Substitutions in a nanobody designed against a Rhizoctonia solani lectin domain

The target was a CCL2-like lectin domain-containing protein from Rhizoctonia solani.

Target sequence: MPELYPSNGTYIIYNRVLSPNGKQLAMTFNGNGQSITATPLNAQDTKQQWVVQRYGPGRTGGSVYEIKPVENRNLEAGGSNNGTIVTIPVGSYVFSIYQHDTGYLIKNGDRRYPWALSPAAGGSSVIASSDSADEKQRWWFQPV

Starting nanobody, numbered sequentially: EVQLVESGGGLVQAGGSLRLSCVASGITIENEKLAWYRQPPGNERDWVATINDKRTIYADSVKGRFTVSRDNAKNTLYLQMNSLEPEDTATYYCWDNKSEIWGQGTLVTVSS

A model of the two together, with the target as the first chain:
């Protein structure tokens, strides 16, 4: 049974919606200041591996998380002015992560803006979006 | 034994201010990752702010109105709350990341 709130660990994080070619689309690190993109899942690609660290007890539902690329733990996921999720130096952002309906939501700390793909296609940037039932706003966390 | 004790809650009118304290023992708060959470009546605990060794990160709903600070000499974390609104009514808790210990909470009631 999947956990309602993820435990600390390293994960491949991929979207519930497949690409048009039927590929799983995993969050992919592209370097300091660059957007997090979705690319076809490759379990051997360390650019698709993320350290997820919880701040909170996990059981109460109020926890927030840092999300850091395995390739450079001095960076973290963060917001940007154009609504894309980028990797930037650590210490500026936390996110809420919790299971809901068919997958996990990843939202800003206030739980207002879920991460999504639009569209679910290889190379698409991960964006902060308006909350909805859209399956492109749902993610799965696969332990590495 | 890590212990966190919150104080400073009370009844305040909308637009008012309060400062909450979280006195720590069993840990040294300097450079410690600490957080403030709040639990509105009948709801789950919500994240308010996290302080780490570099900066403080705030929930959007409190940004600009709330300020976290430390007094390392008193081993105390503060939450300064300004421009309070009725939706800020909650029990406020501090939380230590390393020990995973909560304080007992202090109630803030904001009346209209």
């Amino acid at each position: 049974m999947p956990e309602l709130y993820p435990s600390n660990g390293t994960y491949i994080i991929y979207n519930r919606v497949l690409s048009p070619n039927g590929k799983q689309l995993a969050m992919t690190f592209n370097g300091n200041g660059q957007s997090i993109t979705a690319t076809p899942l490759n379990a051997q690609d360390t650019k698709q591996q993320w350290v997820v660290q919880r701040y909170g007890p996990g059981r109460t539902g109020g926890s927030v998380y840092e999300i850091k690329p395995v390739e450079n733990r001095n960076l973290e996921a963060g917001g940007s002015n154009n609504g894309t999720i980028v990797t930037i130096p650590v210490g500026s952002y936390v996110f809420s992560i919790y299971q809901h309906d068919t997958g996990y939501l990843i939202k800003n700390g206030d739980r207002r803006y879920p991460w999504a793909l639009s569209p679910a296609a290889g190379g698409s940037s991960v964006i902060a979006s308006s909350d909805s039932a859209d399956e492109k706003q749902r993610w799965w966390f696969q332990p590495v | 034994e890590v212990q966190l004790v919150e104080s400073g809650g009370g009844l305040v009118q909308a637009g008012g201010s309060l400062r909450l304290s979280c006195v720590a023992s069993g840990i040294t708060i300097e450079n410690e990752k600490l957080a403030w959470y709040r639990q509105p009546p009948g709801n789950e605990r919500d994240w308010v702010a996290t302080i780490n060794d570099k900066r403080t990160i705030y929930a959007d709903s409190v940004k600009g109105r709330f300020t976290v600070s430390r007094d390392n000499a008193k081993n105390t974390l503060y939450l300064q709350m300004n421009s309070l609104e009725p939706e800020d009514t909650a029990t406020y808790y501090c939380w230590d990341n390393k020990s995973e210990i909560w304080g007992q909470g202090t109630l803030v009631t904001v009346s209209s």

All structures and binding outcomes were computed, and none was tested experimentally.

In trial 1, Asn52Phe in CDR2 was predicted to be an improvement. Asn52 had only grazed target Gly91, whereas the phenylalanine lay against target Tyr55. This aromatic packing presumably outweighed the loss of the hydrogen bond from binder Lys33 to the same tyrosine. The variant became the parent.

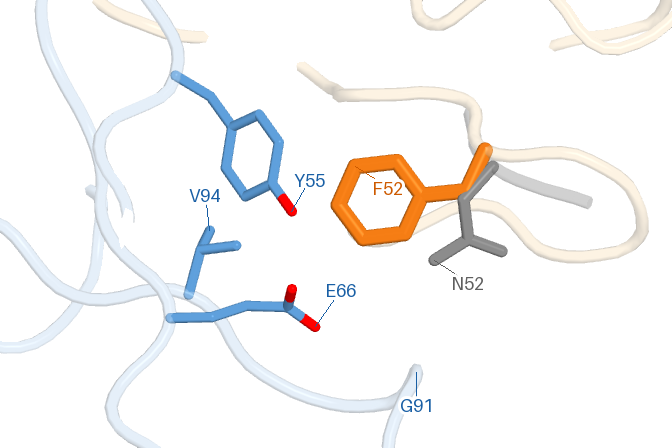
Asn52Phe, with the old side chain in gray, the new one in orange, and target Tyr55, Glu66, Gly91 and Val94 in blue. The close-ups each come from a single predicted structure, whose polar contacts are dashed; the description keeps to bonds found in a majority of the models.

Versus the parent, Arg55His + Asn97Lys (trial 2) was predicted to bind far worse. Binder Arg55 had formed a salt bridge with target Glu66, which a shorter, mostly neutral histidine would struggle to keep. Lys97 in CDR3 may also have been repelled by nearby target Arg54, but no reliable pose emerged to test either explanation.

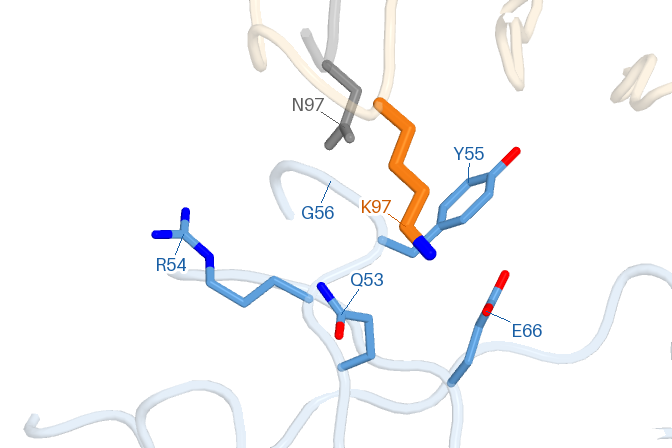
Asn97Lys with target Arg54, Tyr55 and Gly56.

In trial 3, the modeled interaction with the Thr50Phe + Asn97Asp variant was essentially unaffected. Phe50 packed against target Tyr55 and Val64, where threonine had only brushed the valine, and Asp97 remained peripheral. The added packing brought no net gain, and the parent was kept.

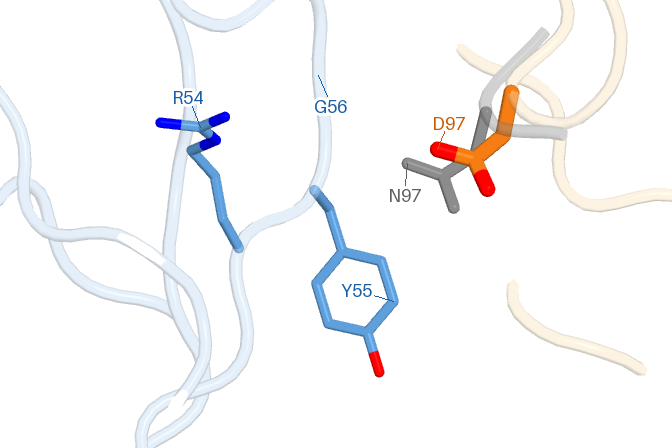
Asn97Asp with target Arg54, Tyr55 and Gly56.

For Phe52Trp + Trp95Arg (trial 4), the prediction was much weaker binding. Binder Trp95 had covered target Gly56 and Pro57, a surface that probably suited a flat ring better than a flexible cation. The variant could not be placed with confidence, however, and the larger ring at position 52 may also have contributed.

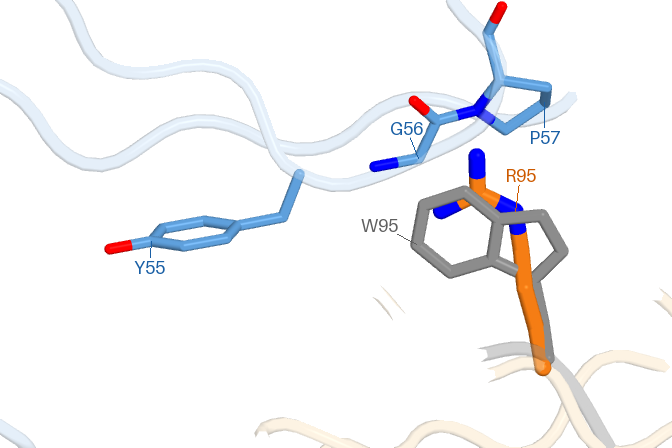
Trp95Arg laid onto the parent's pose, with target Tyr55, Gly56 and Pro57.

Lys33Trp + Ile57Trp + Asn97Met (trial 5) was likely a large setback. In the parent, Lys33 of CDR1 met target Tyr55, and Ile57 of CDR2 lay along the target loop from Gly91 to Val94. Tryptophans may have crowded these occupied sites, although no dependable pose was obtained.

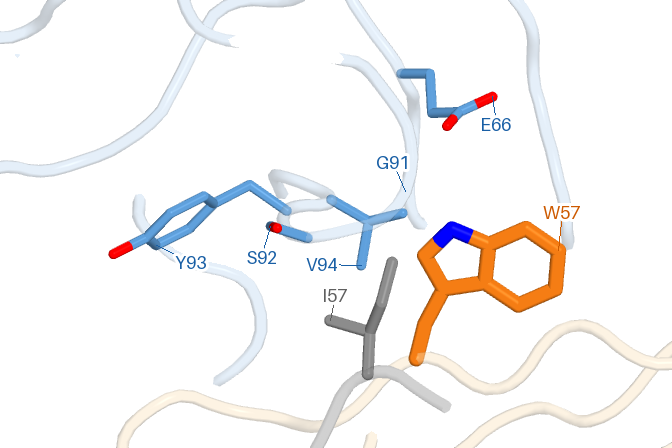
Ile57Trp with target Glu66 and Gly91 to Val94.

Compared with the parent, Thr50Ile (trial 6) was computed to bind far better, and it was carried forward. A marginal contact with target Val64 became packing against both Val64 and Tyr55, consistent with a nonpolar patch preferring an ethyl group to a hydroxyl. In the binder framework, Tyr37 and Trp47 gained hydrogen bonds to the backbones of target Tyr55 and Gly109, respectively, and Asp46 formed a salt bridge with target Arg111. Binder Ser61 lost its backbone bond to target Asp110.

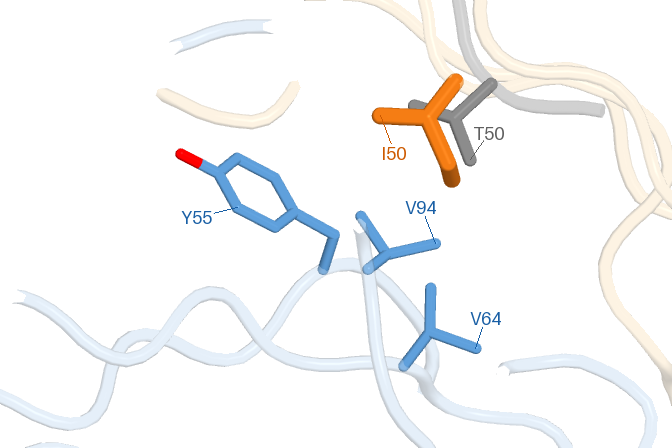
Thr50Ile with target Tyr55, Val64 and Val94.

In trial 7, the predicted interaction suffered greatly with Ile50Gly + Asn97Ser. Glycine gave up the packing against target Tyr55 and Val64, and Ser97 scarcely reached the tyrosine on which Asn97 had rested. Hydrogen bonds from binder Trp47 to target Gly109 and from binder Asp60 to target Asp110 disappeared, although that of Ser61 returned. Removing the isoleucine was a plausible cause, but its effect was not isolated.

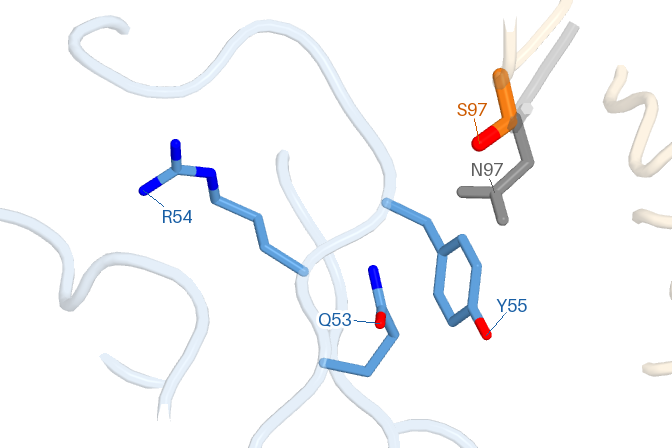
Asn97Ser with target Gln53, Arg54 and Tyr55.

The Asn31Asp + Lys33Arg + Phe52Lys variant (trial 8) was expected to bind about as well as the parent, and was not adopted. Whereas Phe52 had by then settled against target Glu66, Lys52 formed salt bridges with target Glu66 and Glu76 and a hydrogen bond to the Tyr93 backbone. Both Lys52 and Arg33 lay against target Tyr55, and Asp31 stayed clear of the target. These contacts did not explain the absence of a gain.

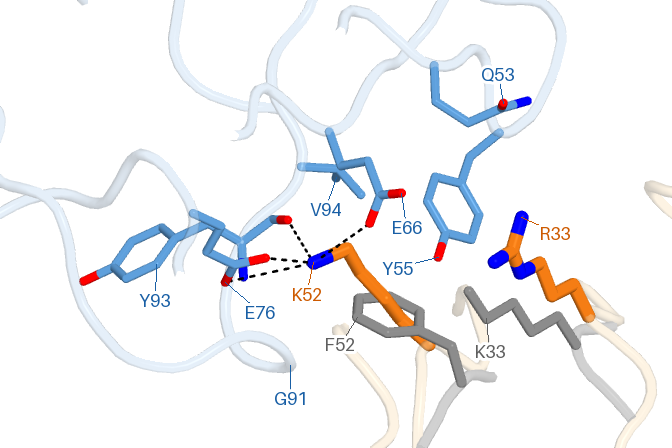
Phe52Lys and Lys33Arg with target Tyr55, Glu66, Glu76 and Tyr93.

Asp53Gly (trial 9) was likely neutral. Neither residue at this CDR2 position made a lasting contact with the target. Binder Lys33 regained its hydrogen bond to target Tyr55 without evident benefit, and the parent was retained.

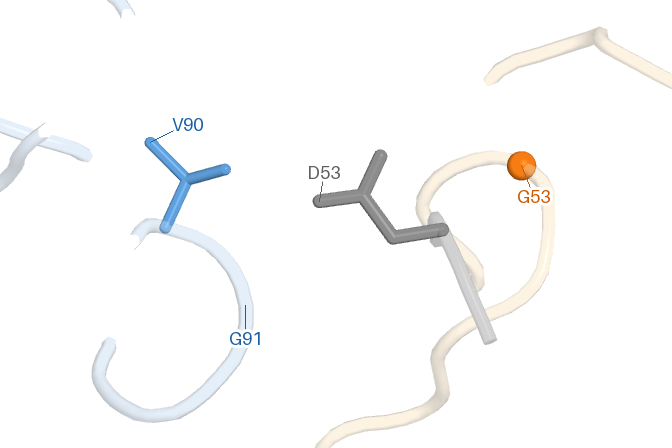
Asp53Gly with target Val90 and Gly91.

Relative to the parent, Arg55Lys (trial 10) was predicted to bind equally well. The arginine had rested on target Gly91, while lysine only skimmed Gly91 and Ser92, suggesting that this packing was dispensable, at least with the charge preserved. Arg55 was kept.

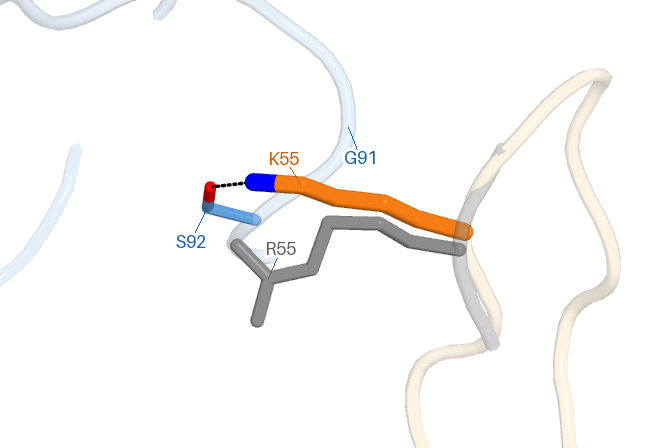
Arg55Lys with target Gly91 and Ser92.

In trial 11, the modeled interaction benefited from Phe52Lys + Asn97Val, which became the parent. Lys52 again lay along target Tyr55 and paired with Glu66 and Glu76, offering a countercharge that phenylalanine lacked. Val97 kept the contact with target Tyr55 but made it nonpolar, and binder Ile50 reached target Val94. Because Lys52 had also appeared in the neutral trial 8, the gain could not be assigned to its salt bridges alone.

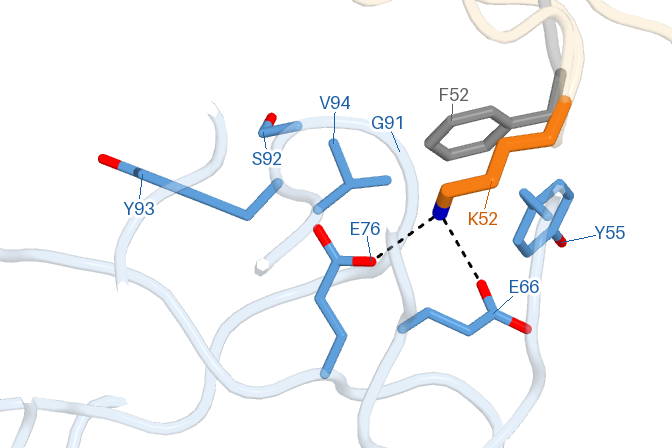
Phe52Lys with target Tyr55, Glu66, Glu76 and Val94.

For Lys33Arg (trial 12), predicted binding was about the same, and the parent stood. Lys33 had packed against target Tyr55 close to the like charge of target Lys68. Arginine kept the packing and added a hydrogen bond to Tyr55 and a salt bridge with target Glu66, gains perhaps offset by the cost of shedding water.

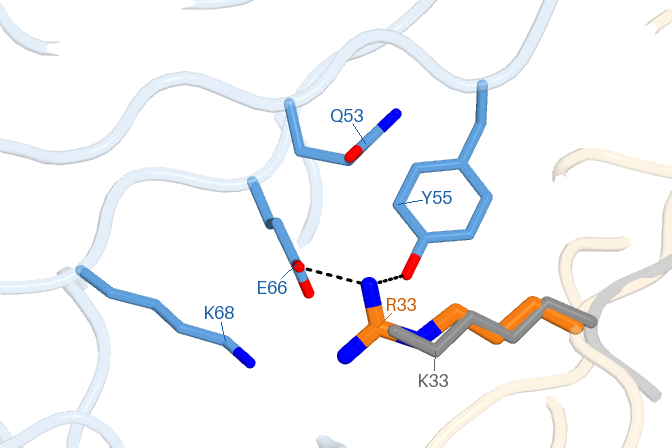
Lys33Arg with target Tyr55, Glu66 and Lys68.

Val97Ile (trial 13) was likely a setback. Both side chains contacted target Tyr55, but binder Arg55 lost its hydrogen bond to target Ser92. The extra carbon may have shifted the binder, since the local contacts did not account for the decline.

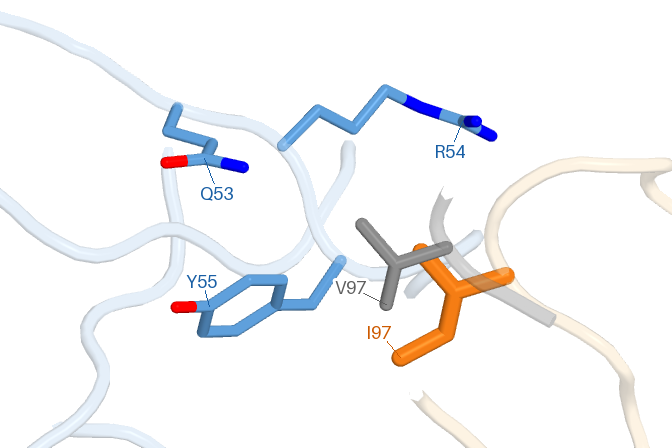
Val97Ile with target Gln53, Arg54 and Tyr55.

Versus the parent, Asp53Glu (trial 14) was computed to bind worse. In this parent, Asp53 sat against target Val90 and Gly91, despite the nearby negative charges of target Glu66 and Glu76. The longer glutamate held no stable contact, and binder Arg55 also left Gly91, suggesting a looser fit along this loop.

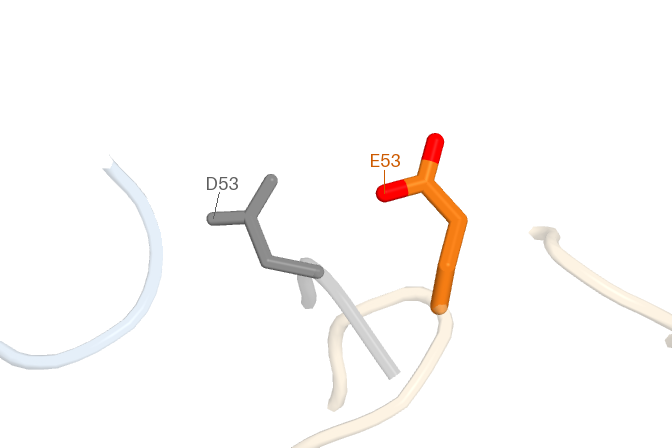
Asp53Glu, with the parent laid onto the new pose and no target residue near enough to be drawn.

In trial 15, the predicted interaction suffered with Asp53Gly. Glycine removed the acidic group from beside the target glutamates, but also the packing against target Val90 and Gly91. The same substitution had been neutral in trial 9, probably because Asp53 then had no contact to lose.

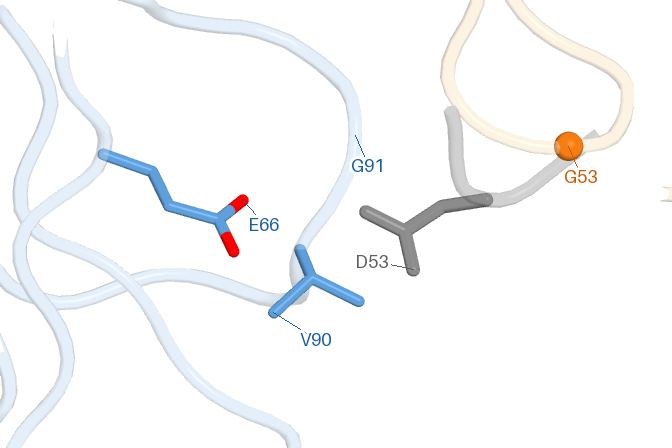
Asp53Gly with target Glu66, Val90 and Gly91.

The Lys33Ile variant (trial 16) was expected to bind the target far worse. Isoleucine still touched target Tyr55, but binder Lys52 lost its salt bridge with target Glu76, bonded to Tyr55 instead and approached the positive charge of target Lys68. Binder Trp47 also parted from target Gly109. A long, basic residue at position 33 may therefore have helped to keep the surrounding contacts aligned.

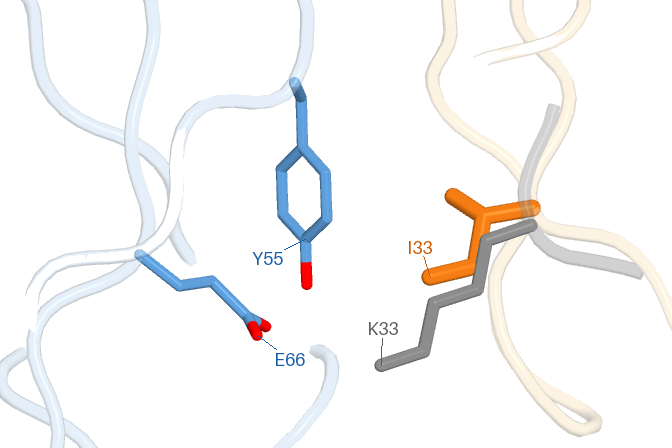
Lys33Ile with target Tyr55 and Glu66.

Trp95Val (trial 17) was predicted to be a large setback. The indole had lain over target Gly56, whereas valine contacted target Pro57, as did binder Glu100, and binder Arg55 withdrew from target Gly91. Glycine leaves the backbone exposed, and a small branched side chain probably could not cover it as a broad ring did.

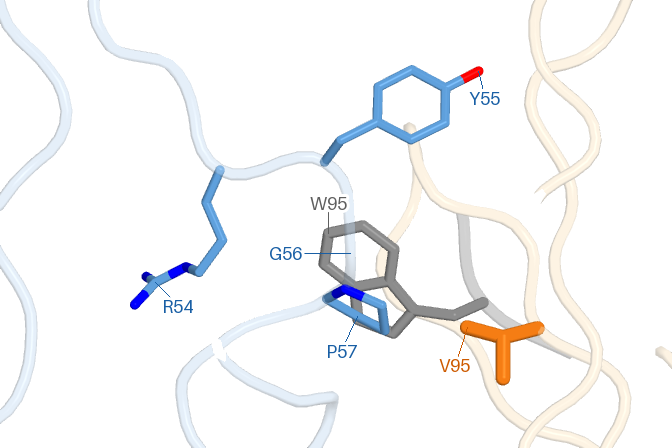
Trp95Val with target Tyr55, Gly56 and Pro57.

Compared with the parent, Lys33Arg + Asp53Thr + Ile57Val (trial 18) was predicted to bind better and was adopted. Arg33 stayed against target Tyr55, and the smaller Val57 preserved the contacts with target Ser92, Tyr93 and Val94. Thr53 made no steady contact but removed a negative charge near target Glu66 and Glu76. Reduced repulsion was at most a partial explanation, because glycine had removed the same charge and fared worse, and the contributions of the substitutions were not separated.

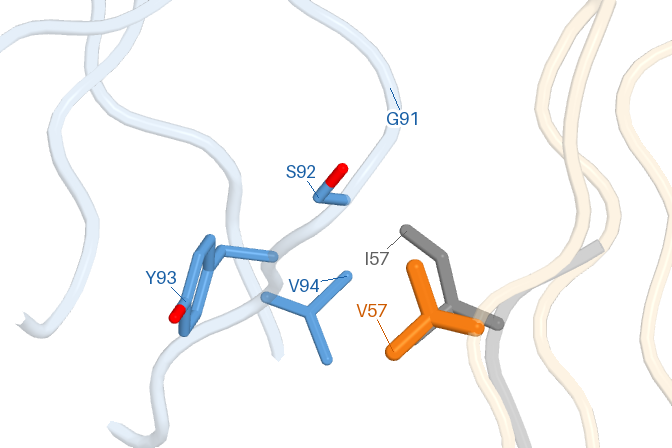
Ile57Val with target Gly91, Ser92, Tyr93 and Val94.

The best design overall combined Lys33Arg + Thr50Ile + Asn52Lys + Asp53Thr + Ile57Val + Asn97Val. Its interface was modeled with confidence, and it was predicted to bind far better than the starting nanobody.

Final sequence: EVQLVESGGGLVQAGGSLRLSCVASGITIENERLAWYRQPPGNERDWVAIIKTKRTVYADSVKGRFTVSRDNAKNTLYLQMNSLEPEDTATYYCWDVKSEIWGQGTLVTVSS

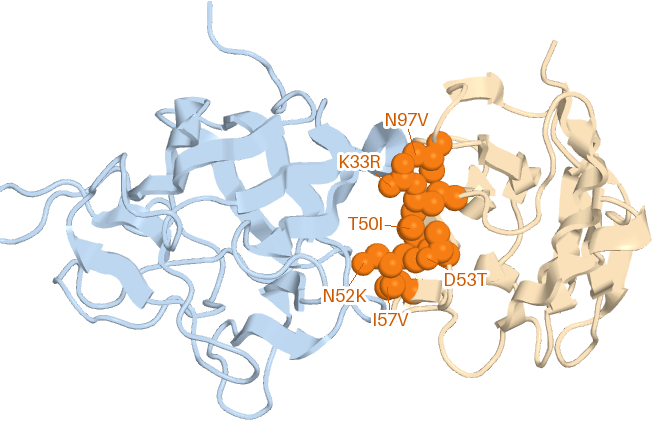
The final complex, with the target in pale blue, the binder in pale orange and the substituted side chains as orange spheres.

Overall, the predictions favored a binder that surrounded target Tyr55, with isoleucine at position 50, lysine or arginine at 33, a compact valine at 97, and a lysine at 52 that also reached target Glu66 and Glu76. They favored tryptophan at 95 over target Gly56 and Pro57, together with a basic residue at 55 and a modest aliphatic one at 57 along the target's Gly91 to Val94 loop. Framework residues, which were never varied, completed the interface: Tyr37 and Trp102 met target Pro57, Trp47 met target Val64, Val94 and Gly109, and Glu44 and Asp46 paired with target Arg59 and Arg111. Individually, the predictions disfavored valine at 95, isoleucine at 33 or 97 and, once position 53 touched the target, glutamate or glycine there. Combinations that stripped the side chain from 50, placed tryptophan at 33, 52 or 57, or added positive charge at 95 or 97 were also strongly disfavored.